# Nanobody variants against a ribonuclease H-like protein

The target is a ribonuclease H-like protein from Dothideomycetidae: VFYCTSYETCERQAKLFLNEPIVGFDLEWETFASLKKHGAKQNVSLIQIASESQIGLFHVACFKGTTPEELMPPSLRTLLESESITKTGVNVVGDANRMRTFFQIEMKGLMELSHLYRIVRYSEQSPDMVNFKLCGLAMQVKDVLRLPLKKDETRVSRWSNKLNAQQIEYAAADAYAGFHLYHALENLRIVMDPRPPRPAFYE

The starting nanobody, numbered sequentially rather than by an antibody scheme: QVQLQESGGGLVEAGGSLRLSCLGSGLSGPFVIMGWFRQAPGKEREFVASIWSLGGSTNYADSVKGRFTISRDNAKNTVYLQMSSLKPEDTAVYYCAGYATSVGLVWGQGTQVTVSS

In silico complex, binder last:
């Protein structure tokens, strides 16, 4: 896990993901942040990217700058905007809307895990439950990976301040679980008969 | 063939300590997540603890929190369970489990832990 608190370290680590076909993606922000009262740092404090071998925690709230340009290293922007690199997670459209609103980044290659999960679990026996509703990450991990995520209150903590060890572990685990959940669900999907199509990417 | 093998079980007095080990073999990389489950006679298998391959994130059942510690060595594909302050209620067969994308969930054969009062 690479906990990156500066523009320079984030740029260096983001480069390491540019050849990945798919990454786990998540955001953290201050629970009480609002567009009218709070800036980019409170509304997108932490960006988590996970591959098979690496987890990057890009803590933009700790950067010295204040503008979206000062808070977004070029390689991280390229990663987020690339349609050739899939970003997967739960409520990935909501995360993408935050990046658009506060960083003027148009994310591409978005794959919603909830939709893939429903296709895999419900297509054969309960096709009316194949819909666009969200399914929580923890529930999907318990059902599919069979080894549950940690239950704790870290998810509602202050994400704009320098992270403690528990926050780092929580944030890293969510993105990494999303990466592996995608592959687990995809492996289940490809052996289904008939094989359902993947969900559409968000644009 | 991907396999998990537990060791370190046995008989221990209440209040004592025991360390379980689980060795993975036949997998070309580390398990994504490894963990321990247990099954007491006449009960369903229950979750004990888990640990991710990256980040070191751990999870514990409430019944063992503060008494048991999970750790892993990715180079050896091995997971450990350090059990302290053991109670007769901890008596069970302890099963190692590991998830890897290429094979799914793999179970060990189990190791007996007996805590005498």
């Amino acid at each position: 896990v690479f906990y990156c608190t500066s523009y320079e370290t984030c740029e260096r680590q983001a480069k390491l993901f540019l050849n990945e076909p798919i990454v786990g993606f998540d955001l953290e922000w201050e629970t009480f942040a609002s567009l009218k009262k709070h800036g980019a740092k409170q509304n997108v404090s932490l960006i988590q990217i996970a591959s098979e071998s690496q987890i990057g925690l890009f803590h933009v709230a700790c950067f010295k700058g204040t503008t979206p340009e000062e808070l977004m290293p070029p390689s991280l922007r390229t990663l987020l905007e690339s349609e050739s690199i899939t970003k997967t997670g739960v409520n990935v459209v909501g995360d993408a809307n935050r990046m658009r609103t506060f960083f003027q980044i148009e994310m591409k290659g978005l794959m919603e895990l909830s939709h893939l999960y429903r296709i895999v679990r419900y297509s054969e026996q309960s096709p009316d439950m194949v819909n666009f509703k969200l399914c929580g990450l923890a529930m999907q991990v318990k059902d599919v990976l069979r080894l549950p995520l940690k239950k704790d209150e870290t998810r509602v903590s202050r994400w704009s301040n320098k992270l403690n060890a528990q926050q780092i572990e929580y944030a890293a685990a969510d993105a990494y679980a999303g990466f592996h959940l995608y592959h687990a669900l995809e492996n289940l999907r490809i052996v289904m008969d008939p094989r359902p199509p993947r969900p559409a990417f968000y644009e | 063939q991907v396999q998990l093998q537990e060791s370190g079980g046995g008989l221990v007095e209440a209040g004592g300590s025991l360390r379980l080990s689980c060795l993975g073999s036949g997998l070309s990389g580390p398990f994504v997540i490894m963990g321990w489950f247990r099954q007491a006679p006449g009960k369903e298998r229950e979750f004990v603890a888990s640990i991710w391959s990256l980040g070191g994130s751990t999870n514990y059942a409430d019944s063992v929190k503060g008494r048991f510690t999970i750790s892993r060595d990715n180079a050896k594909n091995t997971v450990y369970l350090q059990m302290s302050s053991l109670k007769p209620e901890d008596t069970a067969v302890y099963y190692c489990a590991g998830y890897a994308t290429s094979v799914g969930l793999v179970w060990g054969q189990g190791t007996q832990v007996t805590v005498s009062s």

All structures and outcomes here are computed predictions, and none has been confirmed by experiment.

1. In the starting binder, Ser57 touches target Glu169 and Tyr99 rests on target Leu145. What happens with lysine in place of Ser57 and phenylalanine in place of Tyr99? Predicted affinity rises, and this variant becomes the current lead. Lys57 forms a salt bridge with target Asp152 and lies along Glu169, Tyr170 and Ala173, while Phe99 meets target Leu145 and Ala184. Charge pairing and a better nonpolar fit may both contribute, but their effects cannot be separated.

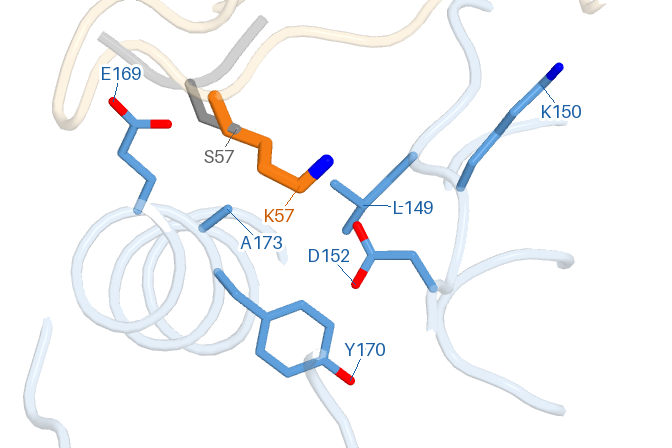
Lysine (orange) in place of Ser57 (gray), with target residues including Asp152, Glu169 and Tyr170 in blue. Each close-up shows one of several predicted models, with close polar atoms joined by dashes; some don't hold up in repeat predictions, and the text doesn't count them.

2. Binder Val32 contacts target His180, Ala97 grazes target Leu147, and Trp52 sits among target Val141, Leu145, Leu149, Tyr176 and Ala177. What comes of tyrosine in place of Val32, valine in place of Trp52 and tyrosine in place of Ala97? Computed binding goes down sharply, and the lead stands. The variant cannot be placed reliably on the target. Valine probably underfills the tryptophan's hydrophobic site, though either tyrosine could also cause crowding.

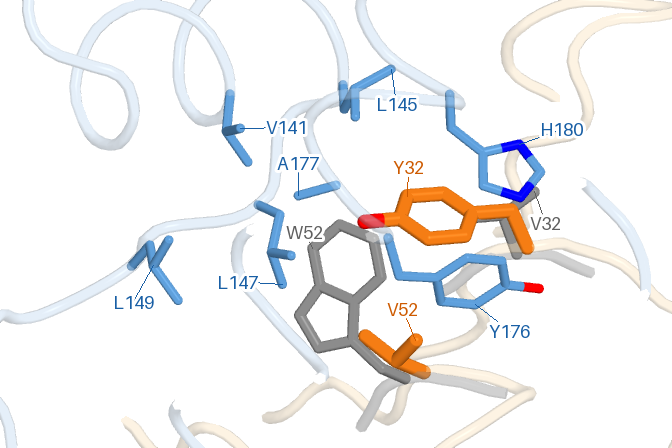
Valine in place of Trp52 and tyrosine in place of Val32, near target Leu149, Tyr176 and His180.

3. Binder Thr101 touches target His183 and hydrogen-bonds to His180 and, through its backbone, Asn187. How does lysine in place of Thr101 fare? Predicted affinity is essentially unchanged, so threonine stays. Lysine keeps the His183 contact but exchanges the hydrogen bonds for a salt bridge with target Glu52, apparently an even trade.

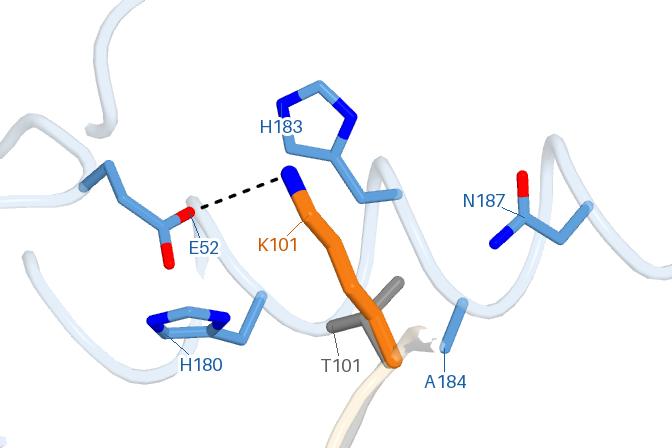
Lysine in place of Thr101, with target Glu52, His180, His183 and Asn187.

4. In the binder's CDR2 loop, Leu54 lies against target Ser53, Ile55 and Tyr176, Gly55 skims target Val1 and Glu169, and Gly56 just reaches that glutamate. What about tyrosine in place of Leu54, aspartate in place of Gly55 and lysine in place of Gly56? The predicted loss is large, and the edits are dropped. No dependable bound structure emerges, but replacing two flexible glycines beside a new ring may distort the loop.

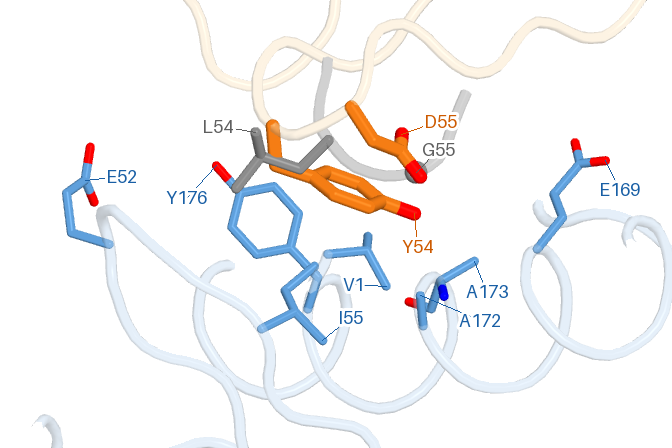
Tyrosine in place of Leu54 and aspartate in place of Gly55, near target Ile55, Glu169 and Tyr176.

5. What does isoleucine in place of Leu54 do, where the leucine meets target Ser53, Ile55 and Tyr176? It is expected to hurt, so leucine remains. Isoleucine touches the same residues, leaving the result unexplained by contacts. Its branch close to the backbone may suit the loop less well.

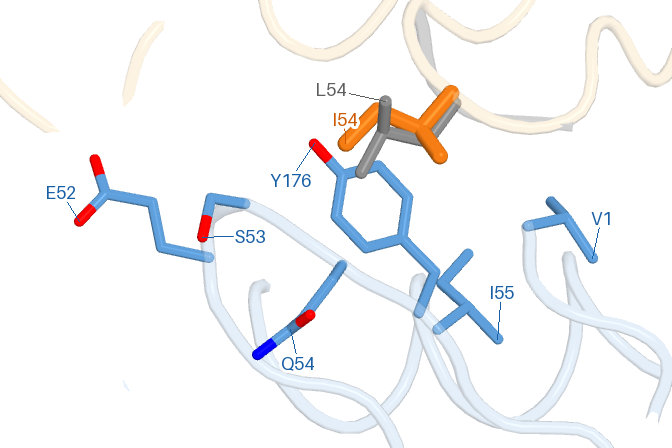
Isoleucine in place of Leu54, beside target Ser53, Ile55 and Tyr176.

6. Binder Gly56 makes only glancing contact with target Glu169. What follows from leucine in place of Gly56? Predicted affinity falls, and glycine is kept. Leucine gains no real contact, so the cost may lie in lost backbone freedom or an exposed hydrophobic side chain.

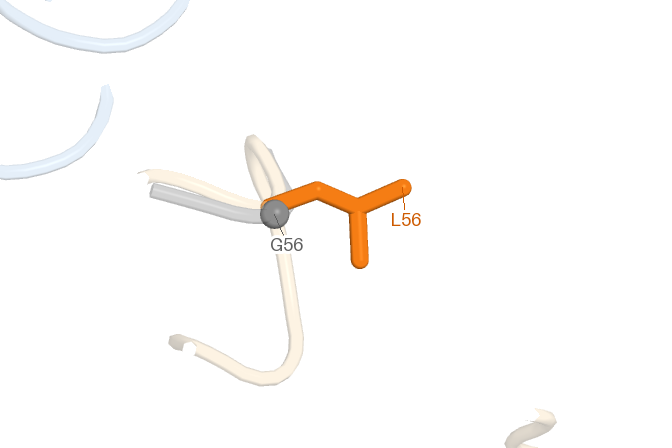
Leucine in place of Gly56, with no target residue near enough to draw.

7. Binder Ile33 rests on target Leu147, which Gly98 only brushes, while Gly55 skims target Val1 and Glu169. What is the effect of threonine in place of Ile33 and alanine in place of both Gly55 and Gly98? Computed binding goes up, and all three edits enter the lead. Ala55 now nestles against target Ala172 and Ala173, while Thr33 and Ala98 meet Leu147 much as before. Binder Val32 also gains target Tyr176, and Lys57 hydrogen-bonds to the target's Lys150 backbone. The Ala55 methyl plausibly fills a small gap, though this variant does not isolate it.

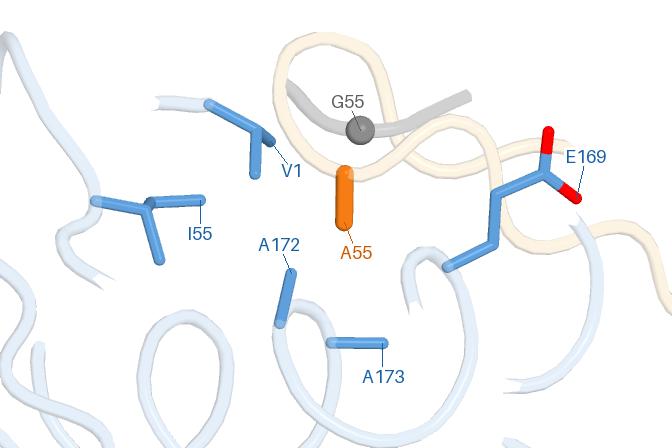
Alanine in place of Gly55, with target Glu169, Ala172 and Ala173.

8. Leu105, in the binder's CDR3, leans on target Arg146 and Leu147. How does phenylalanine in place of Leu105 compare? It is expected to help and is carried forward. The ring keeps both partners, and binder Trp52 gains a hydrogen bond to the backbone of target Pro148. A flat aromatic face may cover the arginine and leucine more fully.

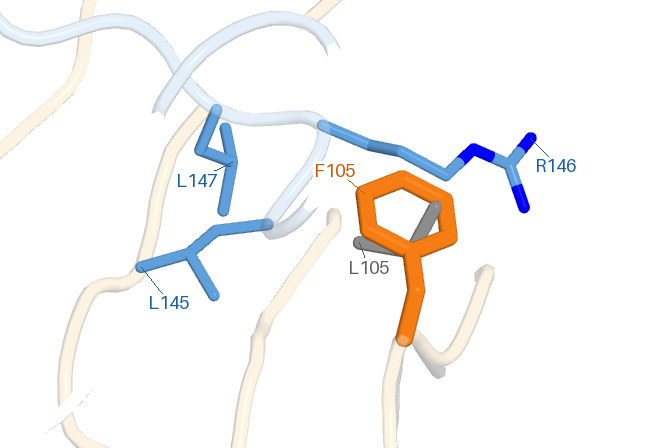
Phenylalanine in place of Leu105, beside target Leu145, Arg146 and Leu147.

9. Binder Asn59 hydrogen-bonds to the target backbone at Pro148 and Lys150 and also rests against Lys150. What happens with isoleucine in place of Asn59? The result is a predicted gain and a new lead. Ile59 lies along target Pro148, Leu149, Lys150 and Lys151. Binder Lys57 shifts its hydrogen bond from the target's Lys150 backbone to that of Leu149 and loses the Asp152 salt bridge, while binder Phe47 leaves Lys150. Broader nonpolar packing seems to outweigh the polar contacts given up.

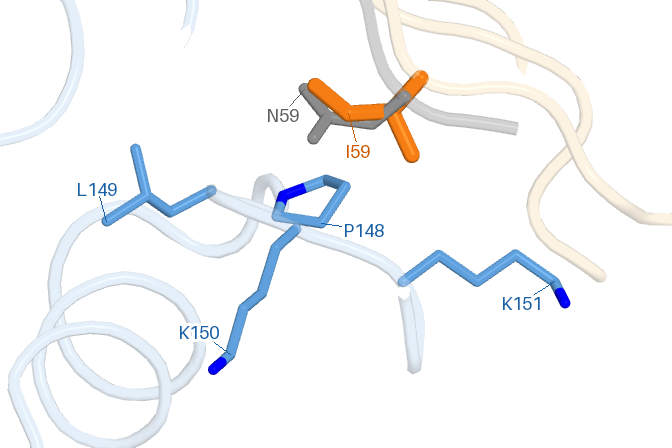
Isoleucine in place of Asn59, along target Pro148 to Lys151.

10. Binder Gly56 grazes target Glu169, Ile59 covers target Pro148 to Lys151, and Phe99 contacts target Leu145 and Ala184. What about asparagine in place of Gly56, with leucine in place of both Ile59 and Phe99? Predicted affinity falls steeply, leaving the lead as it is. The binding arrangement is too uncertain to read. Losing Gly56 is a suspect, given variant 6, but either leucine could also fit poorly.

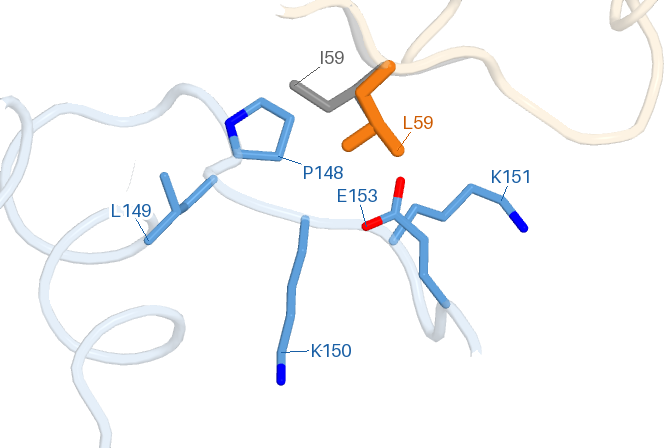
Leucine in place of Ile59, overlaid on the earlier design's pose near target Pro148 to Lys151.

11. Binder Leu54 now touches target Ser53, Gln54, Ile55 and Tyr176, Ala55 meets target Ala172 and Ala173, and Phe99 meets target Leu145 and Ala184. What results from arginine in place of Leu54, isoleucine in place of Ala55 and glutamine in place of Phe99? Together they are expected to hurt badly, and none is kept. The modelled complex is unreliable. Polar groups at two largely nonpolar sites, or extra bulk at binder position 55, could be responsible.

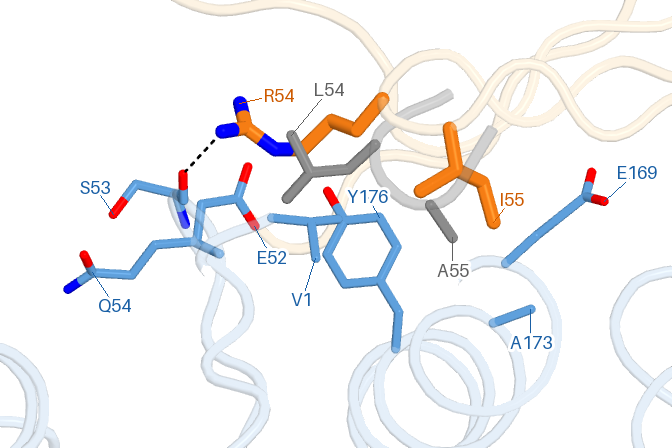
Arginine in place of Leu54 and isoleucine in place of Ala55, near target Ser53, Ala173 and Tyr176.

12. Binder Phe105 lies against target Arg146 and Leu147. What does tyrosine in place of Phe105 do? Computed binding drops a long way, so phenylalanine stays. Tyrosine has the same partners, and the contacts offer no explanation. Perhaps its hydroxyl sheds water without finding a hydrogen bond in return.

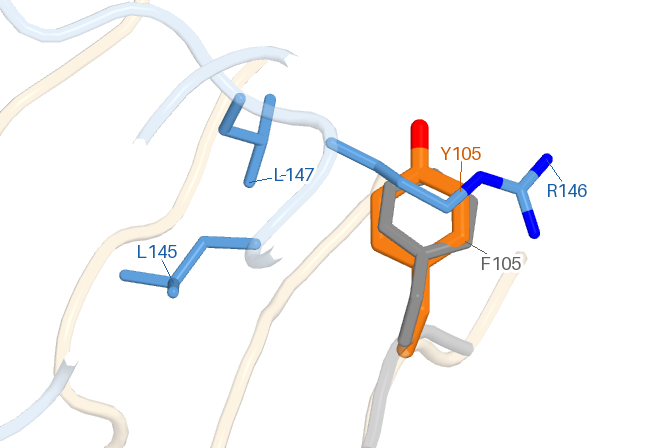
Tyrosine in place of Phe105, beside target Leu145, Arg146 and Leu147.

13. Binder Leu54 contacts target Ser53 to Ile55 and Tyr176, while Gly56 and Ala97 scarcely reach target Glu169 and Leu147, respectively. How do phenylalanine in place of Leu54, leucine in place of Gly56 and serine in place of Ala97 fare? They bring a large predicted loss and are set aside. The binder's position is uncertain. Leu56 is already unfavorable alone, and the other edits may add to its cost.

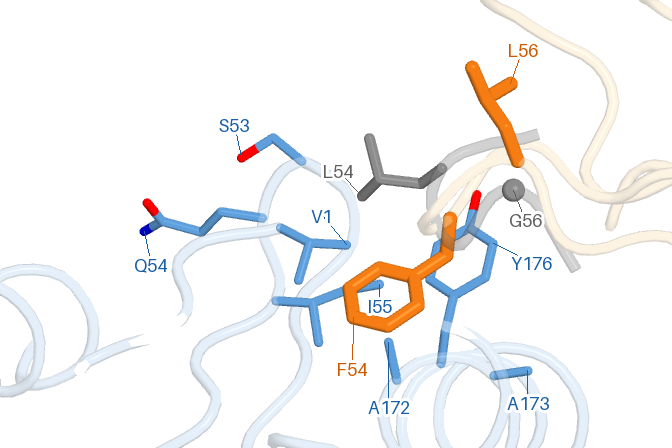
Phenylalanine in place of Leu54 and leucine in place of Gly56, overlaid on the earlier design's pose near target Ile55 and Tyr176.

14. Binder Ala55 sits against target Ala172 and Ala173. What happens with glycine in place of Ala55? Predicted affinity falls sharply, and alanine is retained. Glycine loses both contacts and merely skims target Val1 and Glu169. This edit isolates the methyl group, supporting the idea that it contributes to the gain in variant 7.

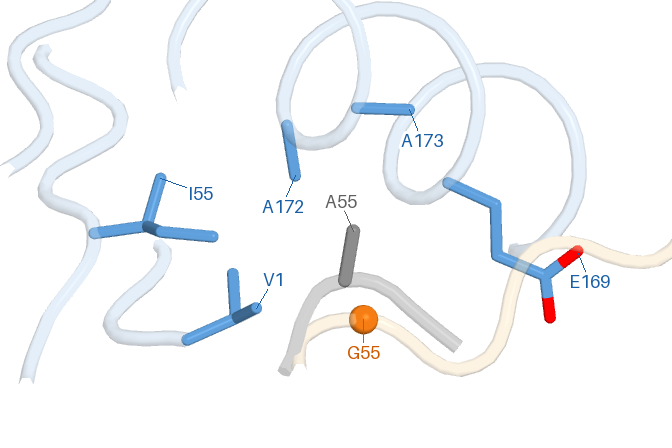
Glycine in place of Ala55, with target Glu169, Ala172 and Ala173.

15. Binder Ser50 lightly brushes target Leu147 and Pro148. What is the effect of glutamate in place of Ser50? It is expected to hurt severely, and the lead is unchanged. No trustworthy complex is predicted. A longer, charged side chain probably fits badly beside these nonpolar residues.

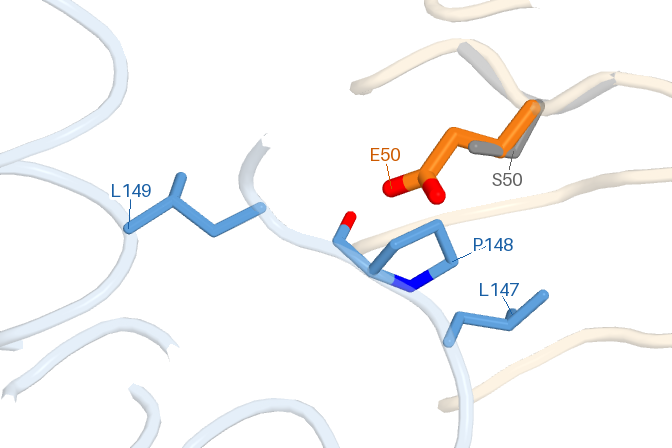
Glutamate in place of Ser50, overlaid on the earlier design's pose near target Leu147 to Leu149.

16. What about the opposite charge next to target Leu147 and Pro148, with arginine in place of Ser50? Computed binding again goes down steeply, so serine stays. This variant also lacks a well-defined placement. Since both charges fare poorly, the likely problem is bulk or the burial of any charge.

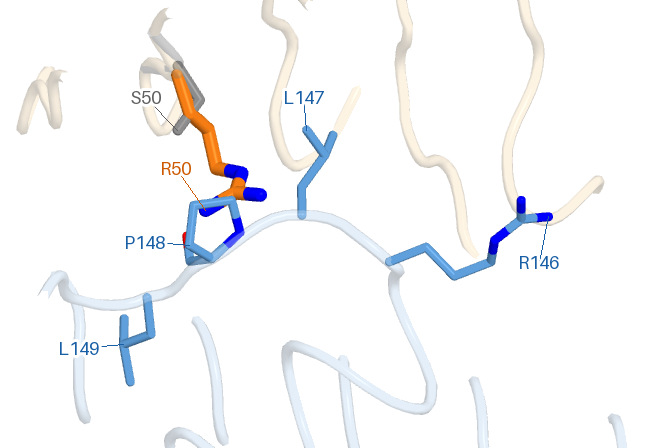
Arginine in place of Ser50, overlaid on the earlier design's pose near target Arg146 to Leu149.

17. Binder Lys57 now forms a salt bridge with target Glu153, hydrogen-bonds to the Leu149 backbone and lies along Glu169, Tyr170 and Ala173. Binder Ala55 meets target Ala172 and Ala173, and Phe105 meets target Arg146 and Leu147. What follows from tyrosine in place of Ala55, methionine in place of Lys57 and tyrosine in place of Phe105? A heavy predicted loss leaves the lead intact. New contacts cannot be assigned with confidence. Tyr105 might suffice, given variant 12, but methionine also lacks lysine's charge and Tyr55 may crowd the target helix.

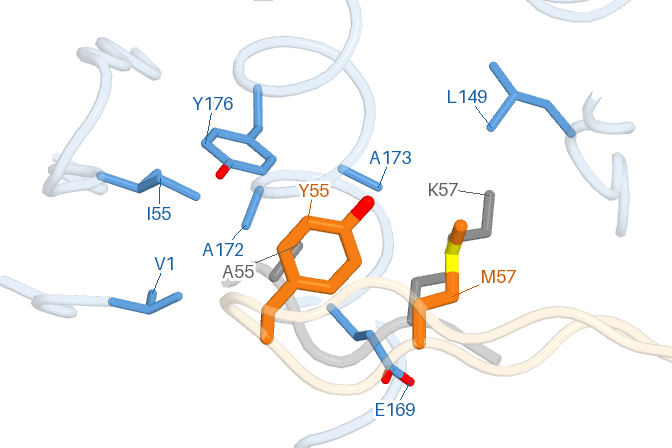
Methionine in place of Lys57 and tyrosine in place of Ala55, near target Leu149, Glu169 and Ala173.

18. Binder Val32 touches target Tyr176 and His180, Lys57 pairs with target Glu153, and Phe105 covers target Arg146 and Leu147. How do tyrosine in place of Val32, histidine in place of Lys57 and tryptophan in place of Phe105 compare? Predicted affinity falls far below the current lead's, and the edits are discarded. There is no reliable structure to inspect. The larger rings may not fit, and histidine is shorter than lysine and mostly neutral.

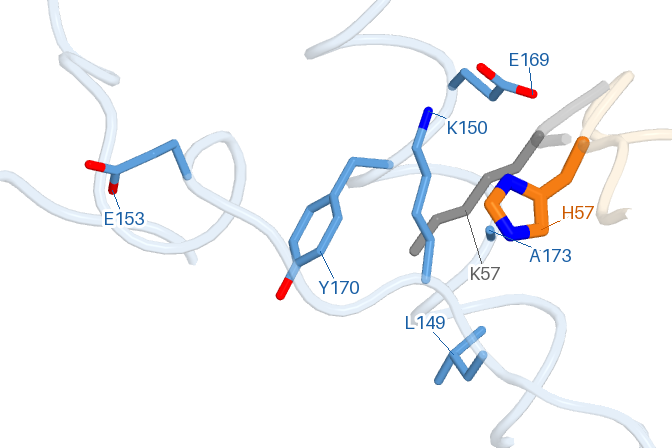
Histidine in place of Lys57, with target Leu149, Glu153, Glu169 and Tyr170.

The best design overall is variant 9, with predicted binding far above that of the starting nanobody. It carries Thr33, Ala55, Lys57, Ile59, Ala98, Phe99 and Phe105, and its interface is modelled with confidence.

Its sequence: QVQLQESGGGLVEAGGSLRLSCLGSGLSGPFVTMGWFRQAPGKEREFVASIWSLAGKTIYADSVKGRFTISRDNAKNTVYLQMSSLKPEDTAVYYCAAFATSVGFVWGQGTQVTVSS

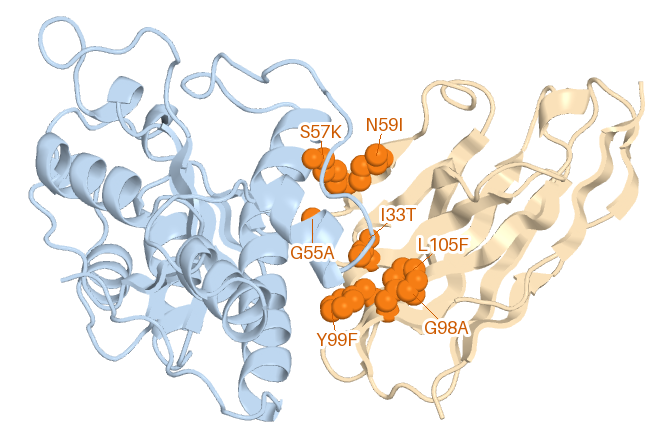
The final complex, with the target pale blue, the binder pale orange and side chains that differ from the start as orange spheres.

Against this target, the predictions favor a closely fitted, largely nonpolar interface centered on CDR2. Binder Trp52 occupies the hydrophobic site around target Leu149 and Tyr176. Nearby, the binder does best with leucine at 54, a small alanine at 55 against the target helix, glycine at 56 and isoleucine at 59 along the target's Pro148 to Lys151 loop. Binder Lys57 offers a long, positive side chain to an acidic neighborhood, although neither it nor Trp52 is tested alone.

In CDR3, the predictions favor phenylalanine at 105 and, with less direct support, at 99, while 101 accepts threonine or lysine. Binder Thr33, Phe37 and Phe47 cover target Leu147 and Pro148, and Val32 meets target Tyr176 and His180. The edits to avoid, on these predictions, are long charged residues at binder position 50, isoleucine at 54, glycine at 55, leucine at 56 and tyrosine at 105. Combinations that put bulky residues at 32 or 55 also fare poorly, though the cost cannot be assigned to a single edit.